Engineer: The target is the RQC P-site tRNA stabilizing factor from Eubacteriales: MRLDKWLKVSRLIKRRTVANEACDNGRITVGGRVVKASYEVKVGDILEMKFGEKTFRVEVLSTADIVGKADASAMYQQL

The starting binder is a nanobody, numbered sequentially along its chain: QVQLQESGGGLVQAGGSLRLSCAASGNTLDDFAAGWYRQAPGKEREFVAAILWVDLTWYADSVKGRFTISRDNAKNTVYLQMNSLKPEDTAVYYCASEIGFYWGQGTQVTVSS

Structure prediction before any mutation:
């Protein structure tokens, strides 16, 4: 699953276009590397999301595409 | 374009409370992370609090338990409730959005002993 889609499906970001812009602005890293919106997300990935100089981290637990709203928070673990 | 406008700053005695507001135009606060930074004179800007649109929150250790970040998506507004204020909380408080990393102009908070 593309990273921009995963961010929308997991509901960490409401709109896919916003998720795409966050990726294009270098706000998201995996394994310390800036990733593009087209990055293929894998279970076990540690996503680091920048908010200014603060970085917050989530672990990818699922890449299922058909997750309902109530299940979206189960797709990641806040670290 | 996103424009961020802070309000609610002022002078308060130690132990007091203030509520900061950040109103956005251009509709980006409810799509990603929004939050607050602060900068005291002669110091680097420091993280205070952030909230995702799904209500996950992060706080700096220095404010945890005293400050509460919240959002009202209908008003496109993020709030910072600041309780048990200390003189070291004195700073200009900036609202920030992670979309393009937008910043407001800041609101002054002064805590007197």
């Amino acid at each position: 699953m593309r990273l921009d889609k995963w961010l929308k499906v997991s509901r960490l970001i409401k709109r896919r276009t916003v998720a795409n812009e966050a990726c294009d602005n270098g706000r998201i890293t995996v394994g310390g590397r800036v990733v593009k919106a087209s990055y293929e997300v894998k279970v076990g990935d540690i996503l680091e999301m920048k908010f200014g100089e603060k970085t917050f981290r989530v672990e990818v637990l699922s890449t299922a595409d058909i997750v309902g709203k109530a299940d979206a928070s189960a797709m990641y673990q806040q670290l | 374009q996103v424009q961020l406008q802070e309000s609610g700053g002022g002078l308060v005695q130690a132990g007091g409370s203030l509520r900061l507001s950040c109103a956005a135009s251009g509709n980006t606060l409810d799509d990603f992370a929004a939050g607050w930074y602060r900068q005291a004179p002669g110091k680097e800007r420091e993280f205070v609090a952030a909230i995702l649109w799904v209500d996950l929150t992060w706080y700096a250790d220095s404010v945890k338990g005293r400050f509460t970040i919240s959002r009202d998506n209908a008003k496109n507004t993020v709030y910072l409730q600041m309780n048990s204020l200390k003189p070291e909380d004195t700073a200009v408080y900036y609202c920030a959005s992670e979309i393009g990393f937008y910043w407001g102009q800041g609101t002054q908070v002064t805590v007197s002993s």

Where do they meet?

Analyst: The target's Phe51 lies against the binder's Ala33, Tyr37, Phe47, Ala50 and Ala96. CDR1 meets the target loop carrying Lys14 and Arg15, while CDR2 reaches the target's Arg11, Phe56, Tyr76 and Gln78. All structures and effects here are computed, and none has been confirmed by experiment.

Engineer: What does Glu98→Leu do in the binder's CDR3?

Analyst: Glu98 only grazes the target's Arg27 and Phe51. Predicted binding is essentially unchanged. Leucine packs against Phe51, but some CDR1 and CDR2 contacts disappear, perhaps cancelling the gain. The starting design remains the reference.

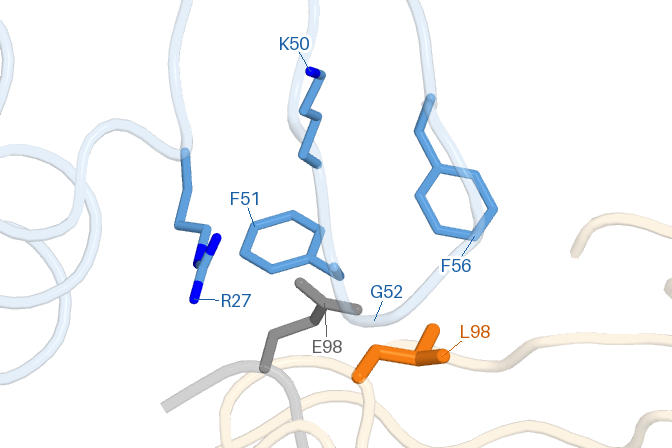
Glu98→Leu near the target's Arg27 and Phe51, with the old side chain gray, the new one orange and target residues blue. Each close-up shows one of several predicted models, with close polar atoms joined by dashes; the text goes by what most predictions agree on, which may be fewer bonds.

Engineer: And Ile99→Phe, next door?

Analyst: Ile99 makes no lasting contact with the target. The predicted effect is strongly positive. Phenylalanine rests against the target's Ile13, Ala22 and Arg27, and its backbone hydrogen-bonds to that of Gly52. The ring probably covers a largely nonpolar patch that isoleucine leaves unused. This mutant becomes the reference.

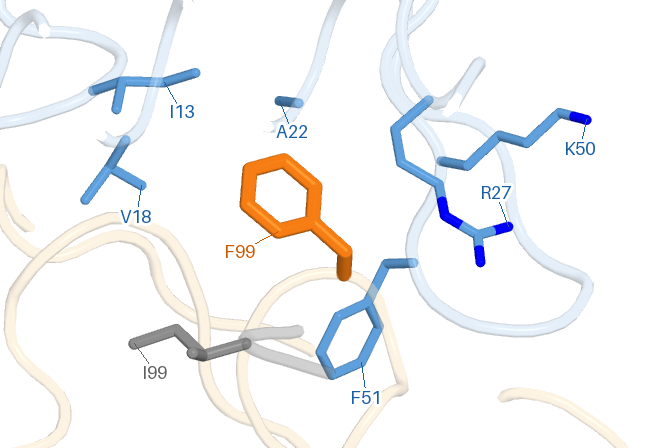
Ile99→Phe near the target's Ile13, Ala22 and Arg27, with the old binder superimposed on the new pose.

Engineer: How does Glu98→Val compare with that?

Analyst: Here Glu98 just brushes the target's Phe51. The mutation is expected to reduce affinity sharply. Valine packs on Phe51, but the binder's Arg45 loses a salt bridge to the target's Glu53. Branching close to the backbone may disturb CDR3, though the leucine comparison involves a different reference.

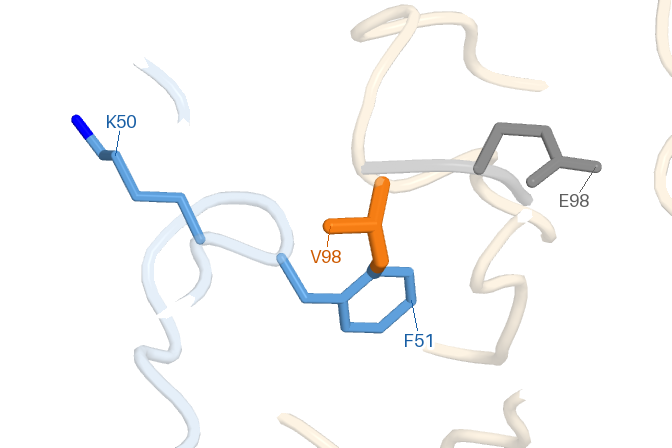
Glu98→Val beside the target's Lys50 and Phe51.

Engineer: What about Phe32→Asn in CDR1?

Analyst: Phe32 lies against the target's Ile13, Met49 and Phe56. Predicted binding is reduced. Asparagine only skims Val18, and hydrogen bonds to the target's Arg11 and Lys14 vanish. A small polar group seems a poor filler for this hydrophobic space.

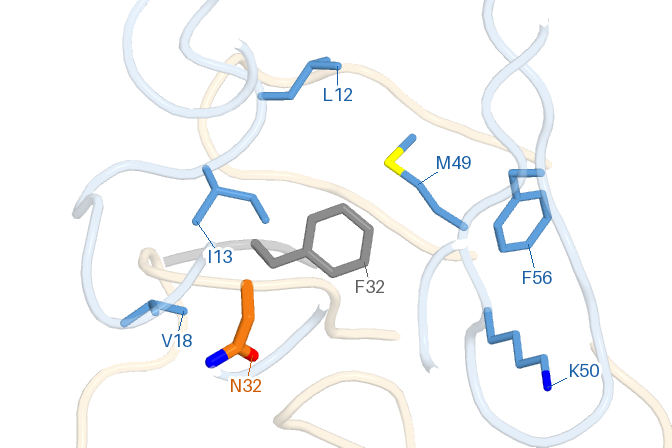
Phe32→Asn near the target's Ile13, Val18, Met49 and Phe56.

Engineer: Suppose the binder gets a larger ring, Phe99→Trp?

Analyst: Phe99 covers the target's Ile13, Ala22 and Arg27 and bonds to Gly52. The predicted effect is negative. Tryptophan keeps all that and adds Met49, while the binder's Leu56 leaves the target's Tyr76. The bulk may shift the nanobody, but the contacts offer no clear explanation.

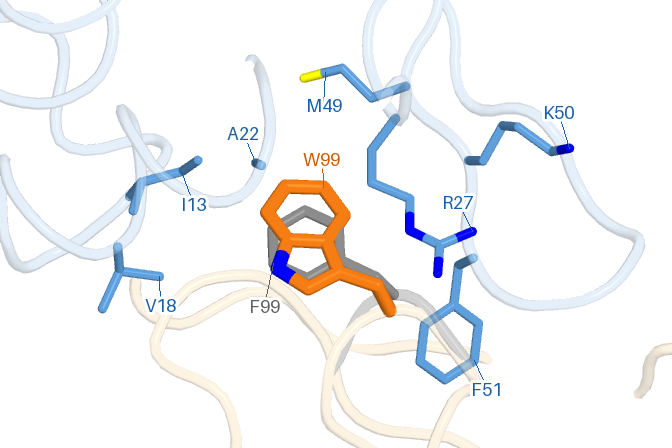
Phe99→Trp among the target's Ile13, Ala22, Arg27 and Met49.

Engineer: In CDR2, what happens with Leu52→Asp?

Analyst: Leu52 sits against the target's Phe56. Predicted binding is greatly reduced, and no reliable pose emerges. Burying a charge beside an aromatic ring is probably costly.

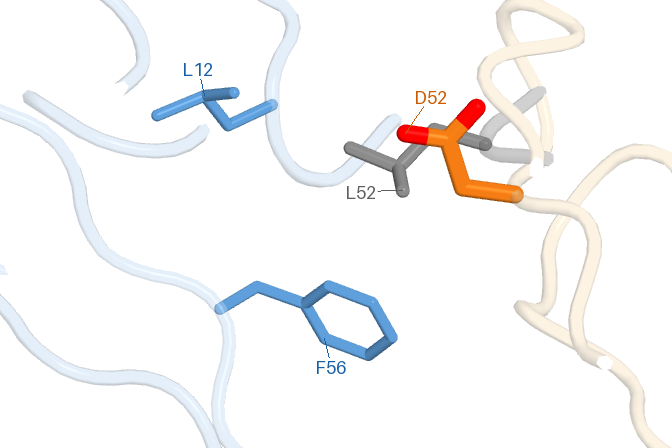
Leu52→Asp near the target's Leu12 and Phe56.

Engineer: And Asp31→Gln in CDR1?

Analyst: Asp31 forms a salt bridge with the target's Arg15, touches Val18 and shares a backbone hydrogen bond with Lys14. The predicted effect is neutral. Glutamine keeps the backbone bond and lies along all three residues, apparently compensating for the missing charge. The reference keeps aspartate.

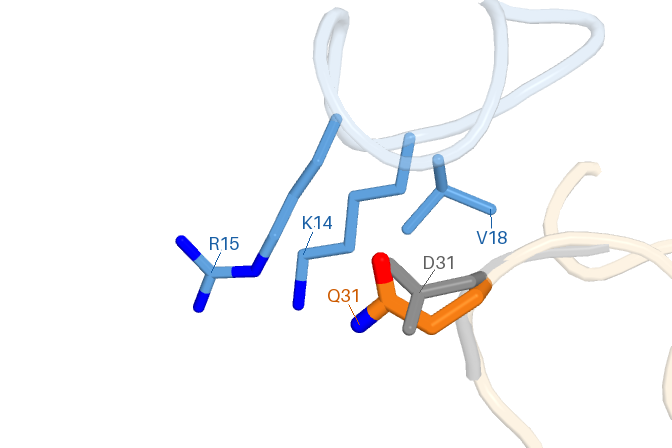
Asp31→Gln beside the target's Lys14, Arg15 and Val18.

Engineer: What does Phe99→Asp do?

Analyst: It removes the ring contacting the target's Ile13, Ala22 and Arg27. The predicted effect is strongly negative. Aspartate makes a salt bridge to Arg27 and retains the Gly52 bond, but abandons Ile13 and Ala22. The ion pair seemingly cannot replace that nonpolar packing.

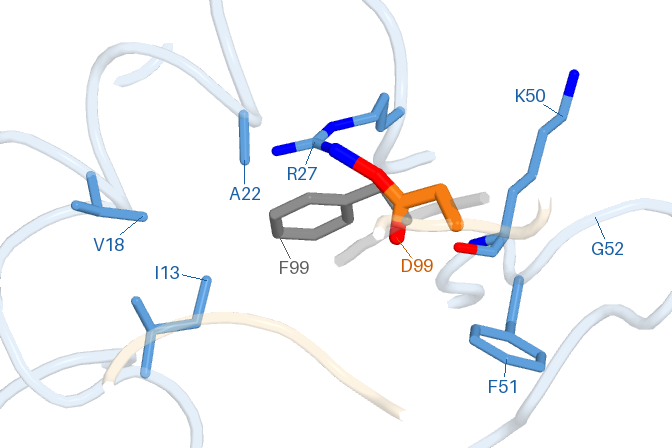
Phe99→Asp near the target's Ile13, Ala22, Arg27 and Gly52.

Engineer: How about Leu29→Val in CDR1?

Analyst: Leu29 has no consistent target contact. Predicted binding is improved. Valine has none either, but the binder's Asp31 now packs against the target's Lys14 and Arg15, suggesting an indirect effect on loop shape. This is the new reference.

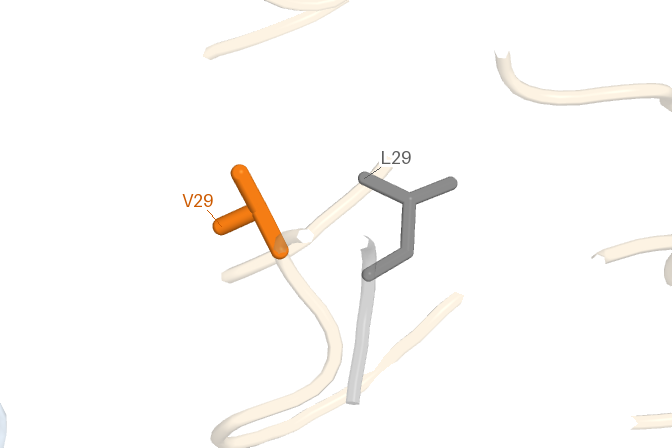
Leu29→Val, with no target residue close enough to draw.

Engineer: And Gly100→Ser in CDR3?

Analyst: Gly100 lightly touches the target's Phe51 and Gly52. The mutation is expected to reduce affinity substantially. Serine hydrogen-bonds to the Gly52 backbone, but the binder's Phe99 loses its own bond there, and its Phe47 loses contact with Phe51. There may be no room for a side chain.

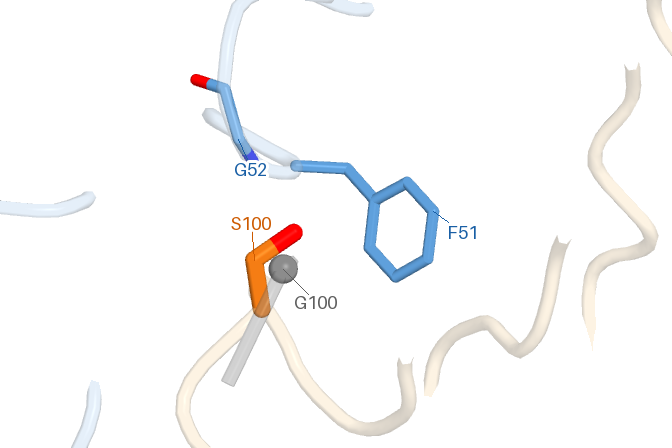
Gly100→Ser beside the target's Phe51 and Gly52.

Engineer: Phe32→Tyr adds just a hydroxyl. What follows?

Analyst: Phe32 contacts the target's Ile13, Met49 and Phe56. Predicted binding is markedly reduced. Tyrosine packs on Val18 instead, and the binder's Asp31 loses its backbone bond to the target's Lys14. As with asparagine, a polar group appears unwelcome in this hydrophobic space.

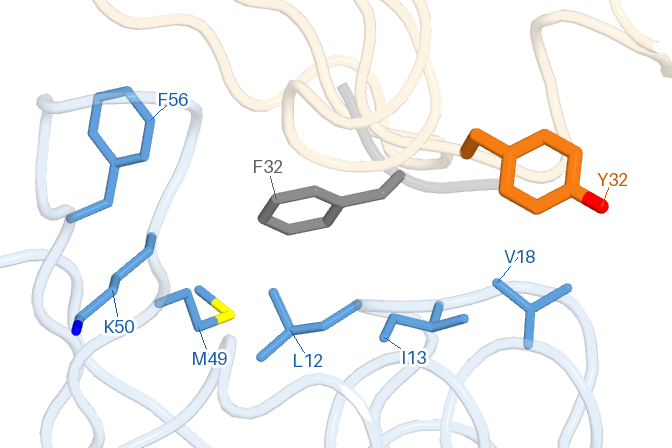
Phe32→Tyr near the target's Ile13, Val18, Met49 and Phe56.

Engineer: What about Phe101→Asp in CDR3?

Analyst: Phe101 leans on the target's Arg27. This mutation is expected to enhance affinity. Aspartate forms a salt bridge with that arginine, and the binder's Trp58 gains the target's Lys54 and Thr55, although the binder's Phe32 loses Ile13 and Phe56. Charge pairing probably pays here because Phe99 still covers the nonpolar patch. The mutant takes over as the reference.

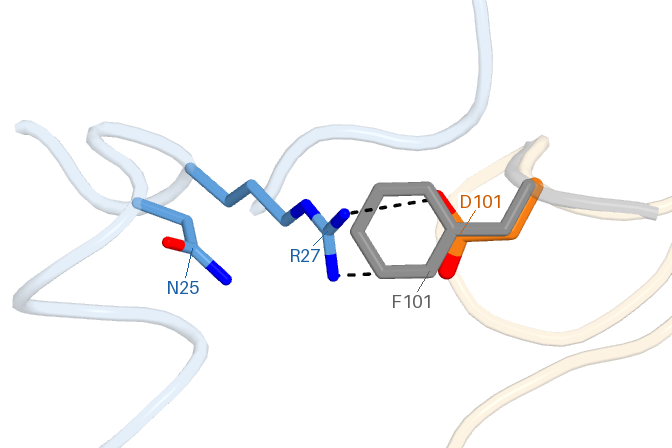
Phe101→Asp near the target's Asn25 and Arg27.

Engineer: And Trp58→Leu in CDR2?

Analyst: Trp58 spans the target's Phe51, Lys54, Thr55 and Phe56. The predicted effect is negative and large. Leucine reaches only the last two, and the binder's Tyr37 loses hydrogen bonds to the target backbone at Glu53 and Lys54. The broad ring likely steadies this whole stretch.

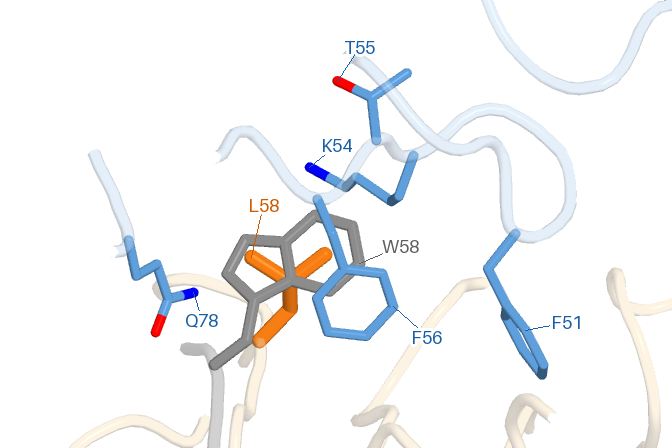
Trp58→Leu against the target's Phe51, Lys54, Thr55 and Phe56.

Engineer: Does length matter in Asp101→Glu?

Analyst: Asp101 pairs with the target's Arg27. Predicted binding stays about the same. Glutamate makes the same salt bridge, so charge seems to matter more than reach. Aspartate stays.

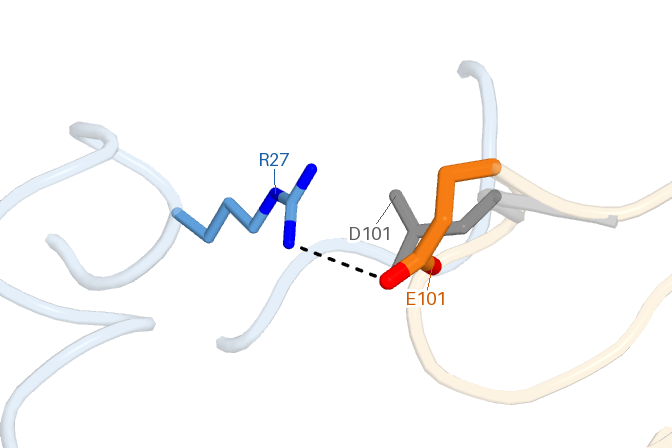
Asp101→Glu beside the target's Arg27.

Engineer: What does Gly35→Pro do in CDR1?

Analyst: Gly35 makes faint contact with the target's Phe51. Predicted binding is severely reduced, with no dependable pose. Proline may distort the binder's backbone or crowd Phe51.

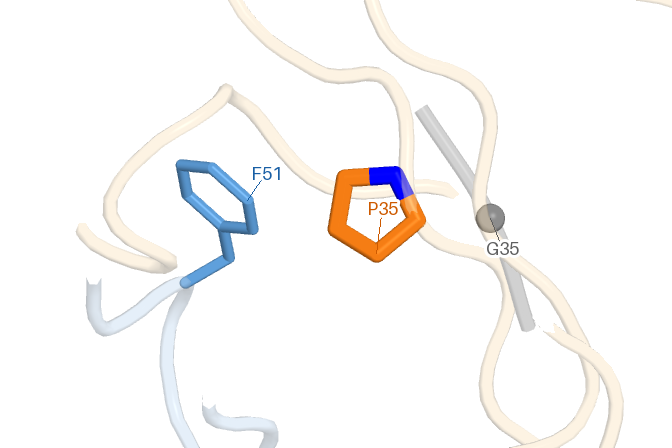
Gly35→Pro beside the target's Phe51.

Engineer: And Asp30→Ser, in the same loop?

Analyst: Asp30 now only grazes the target's Lys14. Predicted binding is effectively unchanged. Serine makes no persistent contact, so this position seems to contribute little. The reference stands.

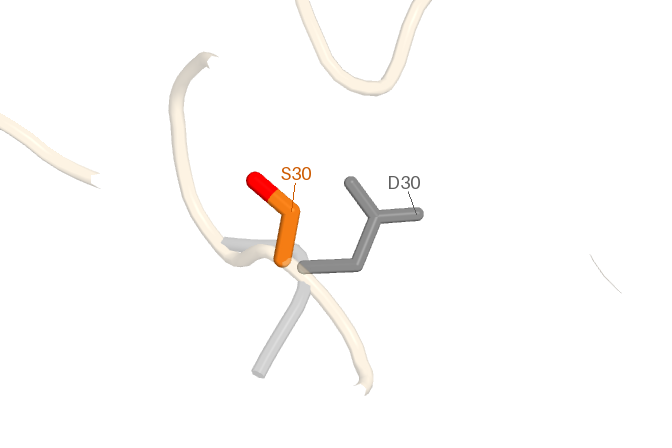
Asp30→Ser, with no target residue near enough to show.

Engineer: How does its neighbor fare with Asp31→Leu?

Analyst: Asp31 engages the target's Lys14, Arg15 and Val18, with hydrogen bonds and a salt bridge among its contacts. The change is expected to reduce affinity. Leucine holds none of these contacts. Since glutamine is tolerated, this basic loop probably needs a polar partner, though not necessarily a charged one.

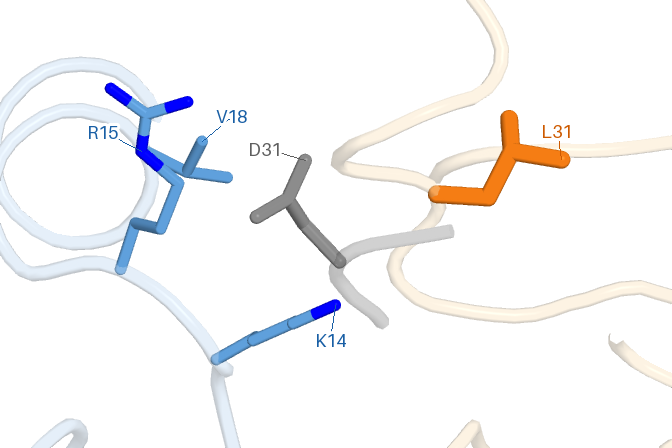
Asp31→Leu near the target's Lys14, Arg15 and Val18.

Engineer: What about Leu56→Phe in CDR2?

Analyst: The binder's Leu56 touches the target's Phe56, Tyr76 and Gln78. The predicted effect is negative. The new ring keeps only Tyr76, and the binder's Trp58 loses the target's Lys54 and Thr55. A rigid ring may fit less well than leucine.

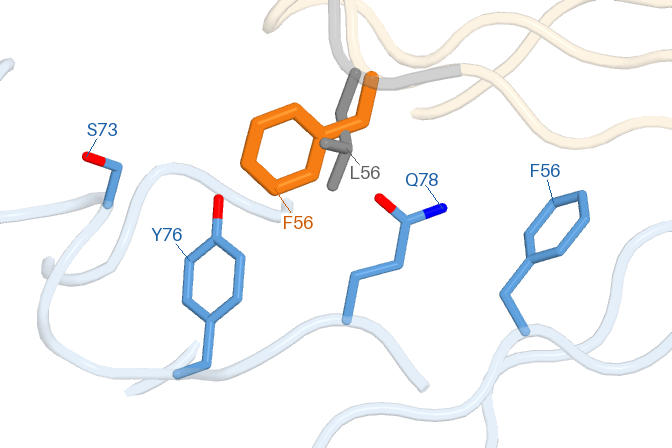
The binder's Leu56→Phe near the target's Phe56, Tyr76 and Gln78.

Engineer: Which design comes out best overall?

Analyst: Leu29→Val/Ile99→Phe/Phe101→Asp, whose predicted binding is greatly improved over the start, with a confidently modelled interface: QVQLQESGGGLVQAGGSLRLSCAASGNTVDDFAAGWYRQAPGKEREFVAAILWVDLTWYADSVKGRFTISRDNAKNTVYLQMNSLKPEDTAVYYCASEFGDYWGQGTQVTVSS

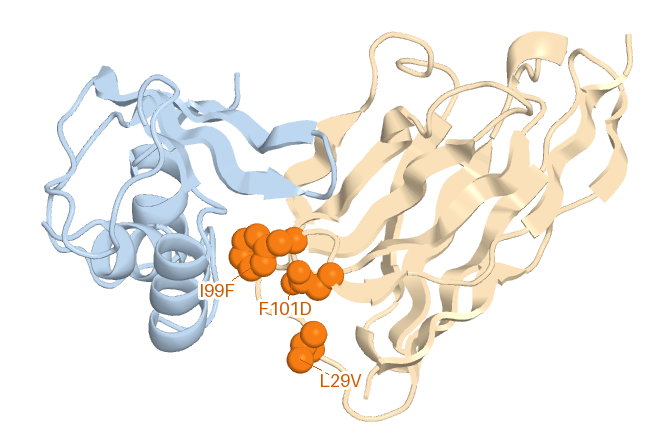
The final complex, with the target pale blue, the binder pale orange and side chains that differ from the start as orange spheres.

Engineer: So what does this target want from a binder?

Analyst: The predictions favor a largely hydrophobic center with polar partners for the nearby arginines. The binder's Tyr37, Phe47 and Trp58 surround the target's Phe51, with glycines at binder positions 35 and 100 apparently leaving it room. Binder Leu52 and Leu56 meet the target's Phe56, and binder Phe32 meets Met49.

Phenylalanine at binder position 99 covers the target's Ile13 and Ala22. Either acidic residue at 101 pairs with the target's Arg27, and aspartate or glutamine at 31 suits its Lys14 and Arg15. Valine at 29 seems to help indirectly.

In the binder, the predictions argue against polar groups at 32, aspartate at 52 or 99, larger side chains at 35, 56, 99 or 100, leucine at 31 or 58, and valine at 98.